Student: The target is an OmpR/PhoB-type domain-containing protein.

Target sequence: MLSNFPFVSGANVTVYPESHELLIAGKSVHCTPALFRLLTVLLKNYCATVSYNSLLDVGDRPLLAREQNLLKVQISYLRRLLKNSRAQLEIKNVYDTGYQARPRR

Starting minibinder: NNLTKKEFKEVLAQIAQVIADYKELGKKKARKAFEALVNKLGKEDKDIIKEAYYRMEDMAKDDDEEAFKEVRSNVINVVKAIAAQ

Backbone model:
Amino acid sequence: MLSNFPFVSGANVTVYPESHELLIAGKSVHCTPALFRLLTVLLKNYCATVSYNSLLDVGDRPLLAREQNLLKVQISYLRRLLKNSRAQLEIKNVYDTGYQARPRR
Amino acid sequence: NNLTKKEFKEVLAQIAQVIADYKELGKKKARKAFEALVNKLGKEDKDIIKEAYYRMEDMAKDDDEEAFKEVRSNVINVVKAIAAQ
Repeated sequence: MLSNFPFVSGANVTVYPESHELLIAGKSVHCTPALFRLLTVLLKNYCATVSYNSLLDVGDRPLLAREQNLLKVQISYLRRLLKNSRAQLEIKNVYDTGYQARPRR
Repeated sequence: NNLTKKEFKEVLAQIAQVIADYKELGKKKARKAFEALVNKLGKEDKDIIKEAYYRMEDMAKDDDEEAFKEVRSNVINVVKAIAAQ
């Protein structure tokens, strides 16, 4: 039996980290490496808040303004990707803390 | 080869203006102007700004004006933050 699964899932969204495959509603969806990494981290922490620092993979320090704004751009694009692919997943901002992937209501 | 501080800020201001005018310019003219400007920057700044720009460019294809205006604002803020460092 596998001690660690080859995939991570939340709702109808599945990522395969080793092959860089993203499946939504059973269909393969294209995703850039940067966006794939963000989604993987969010799914590894499904229904839990991931700090802005952790999402950007930076140390425990105040974020630079460019980092904050780039993350907003990337999250906006992920939300579009999820919407266009009929994902039953949403990404919510947890004020002044981070983002969380959770089931779409 | 290397931009002065004044030239650096001027290039970034021009990039911000191209992004602000995206809908008026259209995809092809905006991309041409953007790439000419961003290629004057060092690799780290260039890579960050290109990532943000192309995400916005893809979102401009959607029929969602409010989402586009929000992402465009965020891309302009990436550019302004780099100019201020």

All structures and binding effects here are computed predictions, not measurements.

What happens in the first round, with E51H, N74Q and V78T?

Tutor: The combination is predicted to be strongly deleterious. Originally, binder Glu51 grazes target Ala34, Leu70 and Gln74, binder Asn74 rests against Lys72, and binder Val78 against Asn69 and Leu70. The variant has no reliable placement, and the three effects cannot be separated.

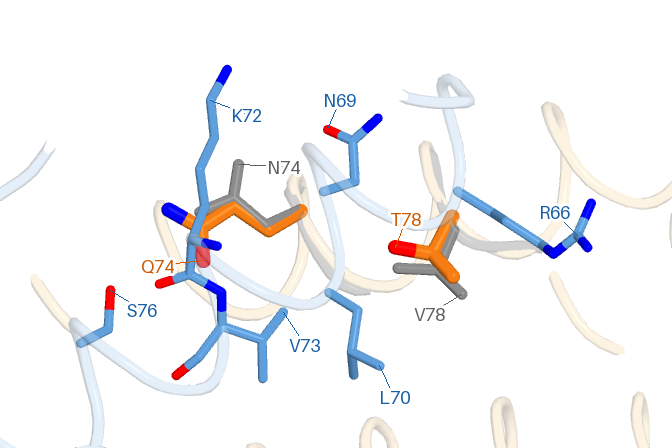
V78T and N74Q overlaid on the earlier pose near target Asn69, Leu70 and Lys72, with old side chains gray, new ones orange and target residues blue. The close-ups each come from a single predicted structure, whose polar contacts are dashed; some don't hold up in repeat predictions, and the text doesn't count them.

Student: What about I48M?

Tutor: It is predicted to be beneficial and is carried forward. On the binder's third helix, Ile48 hardly reaches target Arg66 and Leu70, whereas the longer, flexible methionine packs against both. That apparently outweighs losing binder Glu44's salt bridge to Arg66.

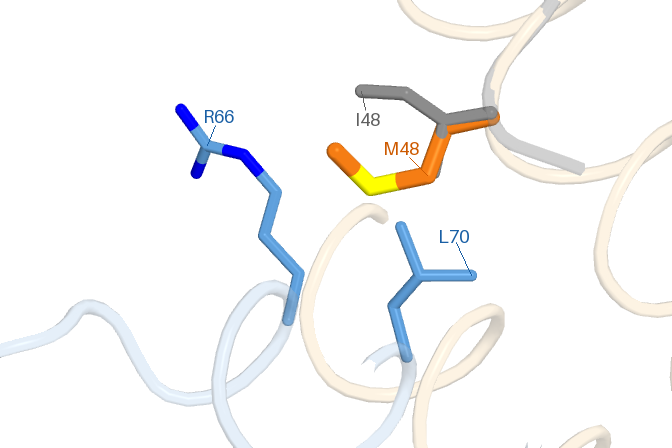
I48M beside target Arg66 and Leu70.

Student: And A52G, D62A and V71I together?

Tutor: This variant is predicted to bind far more weakly. Binder Ala52 and Val71 had both contacted target Val73, and loop residue Asp62 had paired with target Arg80. Alanine cannot form that salt bridge, and glycine can loosen a helix, but without a credible pose either explanation is tentative.

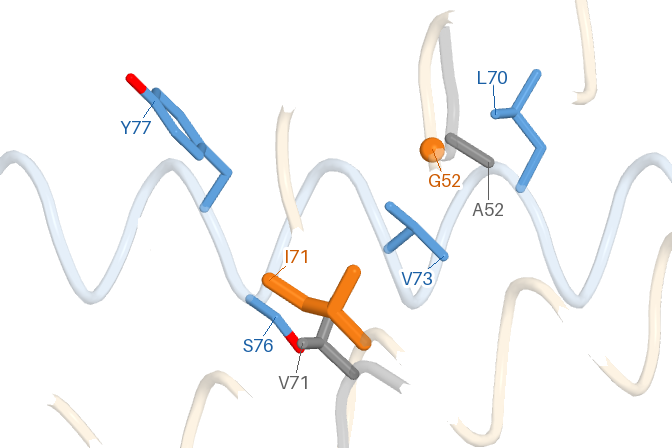
V71I and A52G overlaid on the earlier pose near target Val73 and Ser76.

Student: How does V78I fare?

Tutor: It is predicted to bind much more tightly, giving the best design so far. On the fourth helix, isoleucine keeps valine's contacts with target Asn69 and Leu70 and also reaches Arg66, so the extra carbon probably fills spare room. Binder Asn77 gains a hydrogen bond to Asn69, though binder Val75 loses contact with Val73.

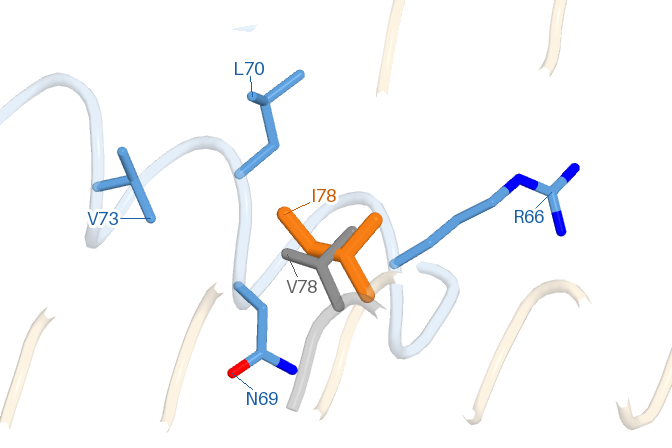
V78I among target Arg66, Asn69 and Leu70.

Student: What does N77H do next door?

Tutor: The replacement is predicted to be strongly deleterious. Histidine still lies against target Asn69 but loses the hydrogen bond. Asparagine's compact amide seems to have a geometry that the ring cannot match.

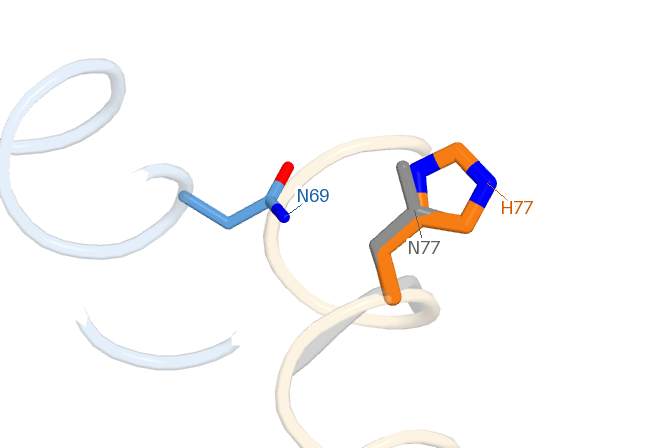
N77H beside target Asn69.

Student: Suppose we combine R55Q, V71I and N77L?

Tutor: Much weaker binding is predicted. Binder Gln55 keeps arginine's contact with target Tyr77 but loses Val73, and Leu77 cannot hydrogen-bond to Asn69. Binder Ile78 also loses Arg66. Ile71 adds contact with target Ser76, and binder Asp64 gains a salt bridge to Lys83, but these apparently do not compensate.

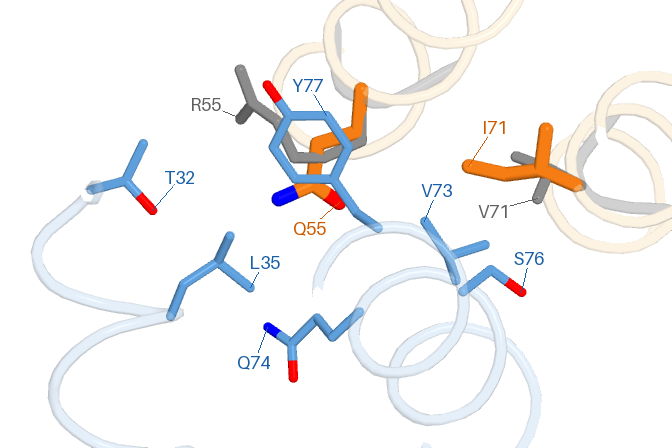
R55Q and V71I near target Val73, Ser76 and Tyr77.

Student: And E51Q, D58P and A81N?

Tutor: Together they are predicted to be highly deleterious, leaving no trustworthy pose. Binder Asp58 had hydrogen-bonded to target Tyr77 and made a backbone hydrogen bond with Arg80, and proline could disrupt both these and the helix. However, Glu51 also loses its charge, and Ala81 grows where it meets target Ala65 and Arg66, so no single cause stands out.

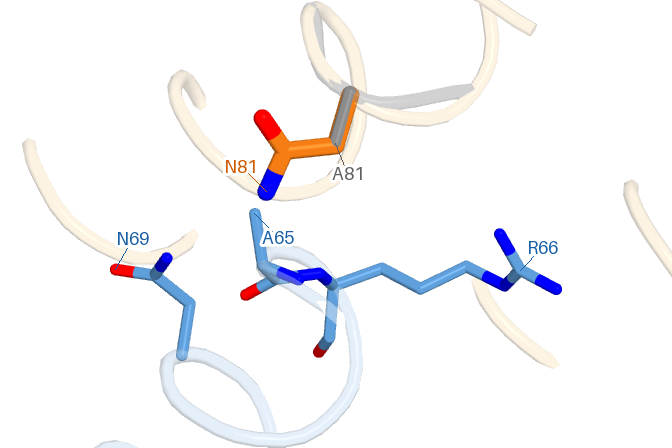
A81N overlaid on the earlier pose near target Ala65 and Arg66.

Student: What comes of M48W?

Tutor: It is predicted to bind more weakly. Tryptophan retains target Arg66 and Leu70 and adds target Glu67, so the contacts alone do not explain the decline. Its rigid ring may fit less comfortably than methionine.

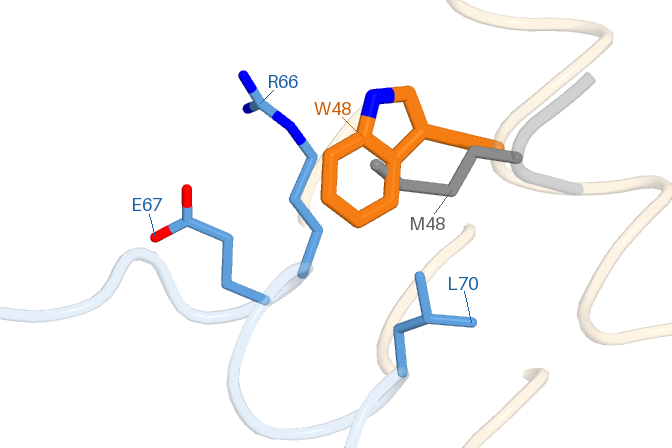
M48W beside target Arg66, Glu67 and Leu70.

Student: How about D58A, D62K and N77F?

Tutor: This round is predicted to be very deleterious, with no dependable placement. It removes the side chains that hydrogen-bond to target Tyr77 and Asn69, and replaces Arg80's acidic partner with a positive charge. Any of these could contribute.

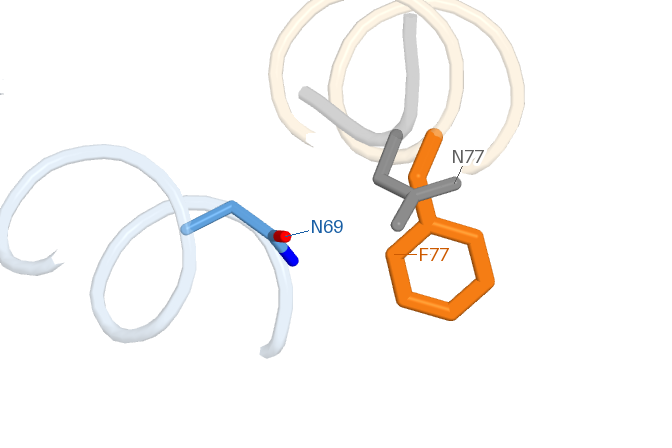
N77F overlaid on the earlier pose beside target Asn69.

Student: What does V71Y give?

Tutor: Far weaker predicted binding. Valine on the binder's fourth helix sits against target Val73, whereas the tyrosine variant finds no convincing pose. The ring is probably too bulky there.

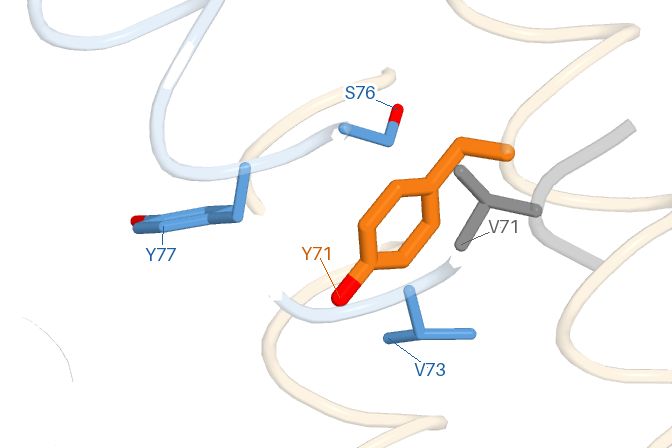
V71Y near target Val73, Ser76 and Tyr77.

Student: And I78M?

Tutor: It is predicted to be strongly deleterious. Methionine touches the same target Arg66, Asn69 and Leu70, but binder Asn77 loses Asn69 entirely and binder Arg55 loses Val73. Isoleucine's stiffer, branched shape may hold the surrounding interface in place.

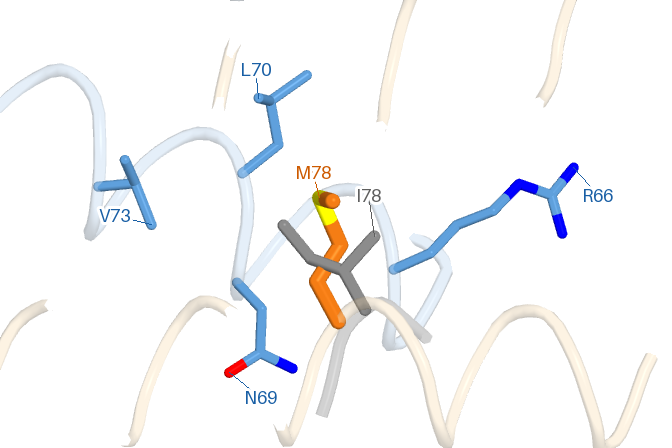
I78M among target Arg66, Asn69 and Leu70.

Student: What happens with E51V?

Tutor: The variant is predicted to bind much more weakly. Binder Glu51 only brushes target Thr32, Ala34, Leu70 and Gln74, yet valine leaves no reliable pose. Such light contacts do not explain so large an effect.

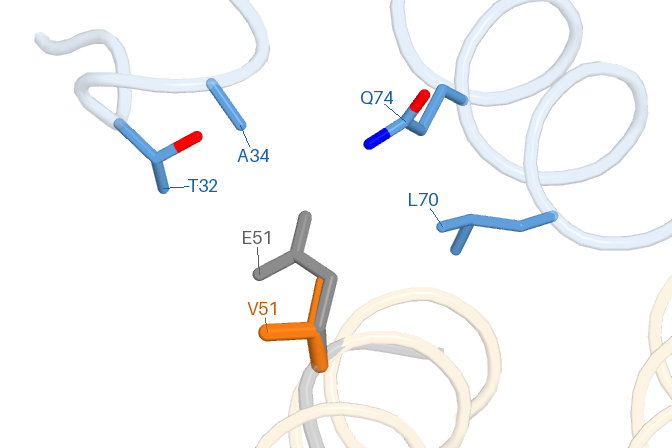
E51V overlaid on the earlier pose near target Thr32, Ala34, Leu70 and Gln74.

Student: And E51N at the same position?

Tutor: It too is predicted to be strongly deleterious, and its placement is uncertain. Asparagine is polar, so polarity alone seems insufficient near target Gln74. Both single replacements are shorter and uncharged, suggesting that glutamate's reach or charge matters.

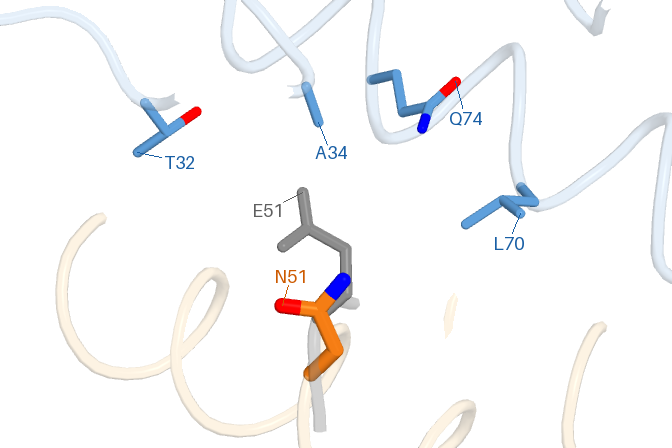
E51N near target Thr32, Ala34, Leu70 and Gln74.

Student: How does A52M turn out?

Tutor: Binding is predicted to be far weaker. Binder Ala52 lies just within reach of target Leu70 and Val73, and methionine yields no credible complex. There may be little room between the two surfaces.

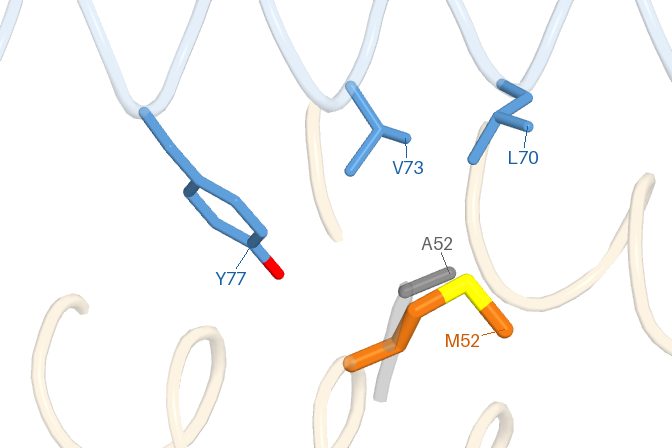
A52M near target Leu70, Val73 and Tyr77.

Student: What about Q14E, R55Y and A67E?

Tutor: They are predicted to be beneficial together, and all three enter the best design so far. Binder Arg55 packed against target Val73 and Tyr77. Tyrosine keeps both, adds Thr32, Leu35 and Gln74, and hydrogen-bonds to Thr32, a sensible match of ring and hydroxyl to a partly nonpolar patch.

Binder position 67, previously without steady contact, now hydrogen-bonds to target Ser76, while position 14 still has no steady contact. Binder Glu51 gains a hydrogen bond to target Gln74, and Ile78 loses Arg66. The improvement cannot be assigned to one replacement.

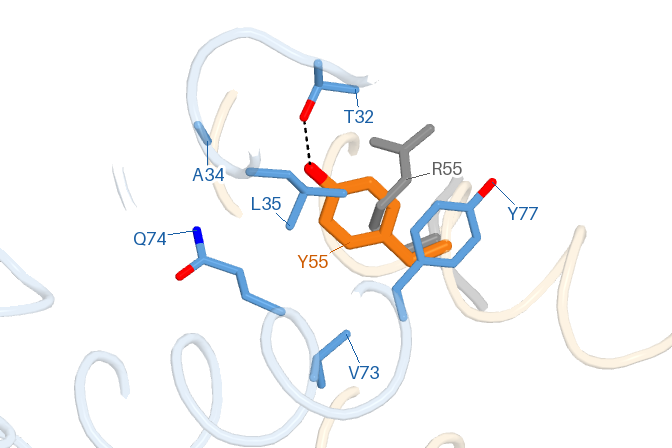
R55Y among target Thr32, Leu35, Val73, Gln74 and Tyr77.

Student: What does Y55W do from there?

Tutor: It is predicted to be highly deleterious. Tryptophan keeps most of the packing and reaches target Ala34, but loses Thr32. The hydrogen bonds from binder Glu51 and Glu67 also vanish, although Asp58 gains a salt bridge to target Arg80. The larger ring may shift the interface.

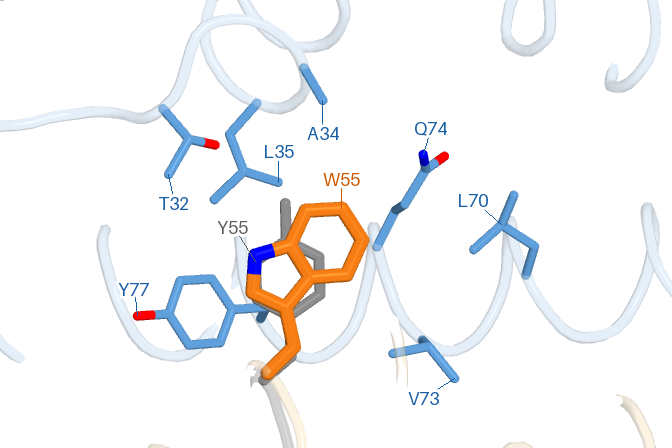
Y55W near target Thr32, Ala34, Leu35, Gln74 and Tyr77.

Student: And Y55K?

Tutor: This variant is predicted to bind more weakly. Lysine's chain still lies against target Leu35, Val73 and Tyr77, but misses Thr32 and Gln74. Like tryptophan, it loses the Thr32 hydrogen bond, suggesting that tyrosine's shape and hydroxyl suit this site.

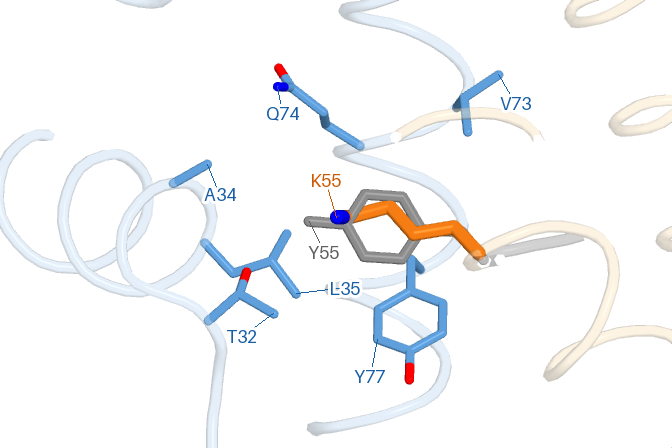
Y55K near target Thr32, Leu35, Val73, Gln74 and Tyr77.

Student: Which design is best overall?

Tutor: The one carrying Q14E, I48M, R55Y, A67E and V78I. It is predicted to bind much more tightly than the starting design, with a confidently modelled interface.

Final sequence: NNLTKKEFKEVLAEIAQVIADYKELGKKKARKAFEALVNKLGKEDKDMIKEAYYYMEDMAKDDDEEEFKEVRSNVINIVKAIAAQ

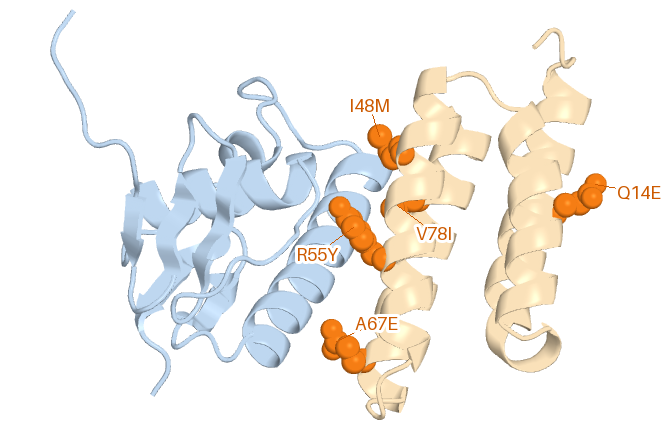
The final complex, with the target pale blue, the binder pale orange and side chains that differ from the start as orange spheres.

Student: So what does this target want from a binder?

Tutor: The predictions favor closely fitted nonpolar side chains along the target helix running from Ala65 to Arg80. On the binder, that means flexible Met48 against Arg66 and Leu70, branched Ile78 against Asn69 and Leu70, and small Ala52 and Val71 near Val73. Tyr55 combines broad packing with a hydrogen bond to Thr32.

Around these, they favor binder Glu51 facing target Gln74, and binder Asn77 facing Asn69. The final model also pairs binder Asp58 with target Tyr77, Asp62 with Arg80, and Glu67 with Ser76, though none was changed alone. The predictions argue against extra bulk at binder positions 52 and 71, tryptophan at 48 or 55, lysine at 55, methionine at 78, shorter uncharged residues at 51, and losing the hydrogen bond at 77.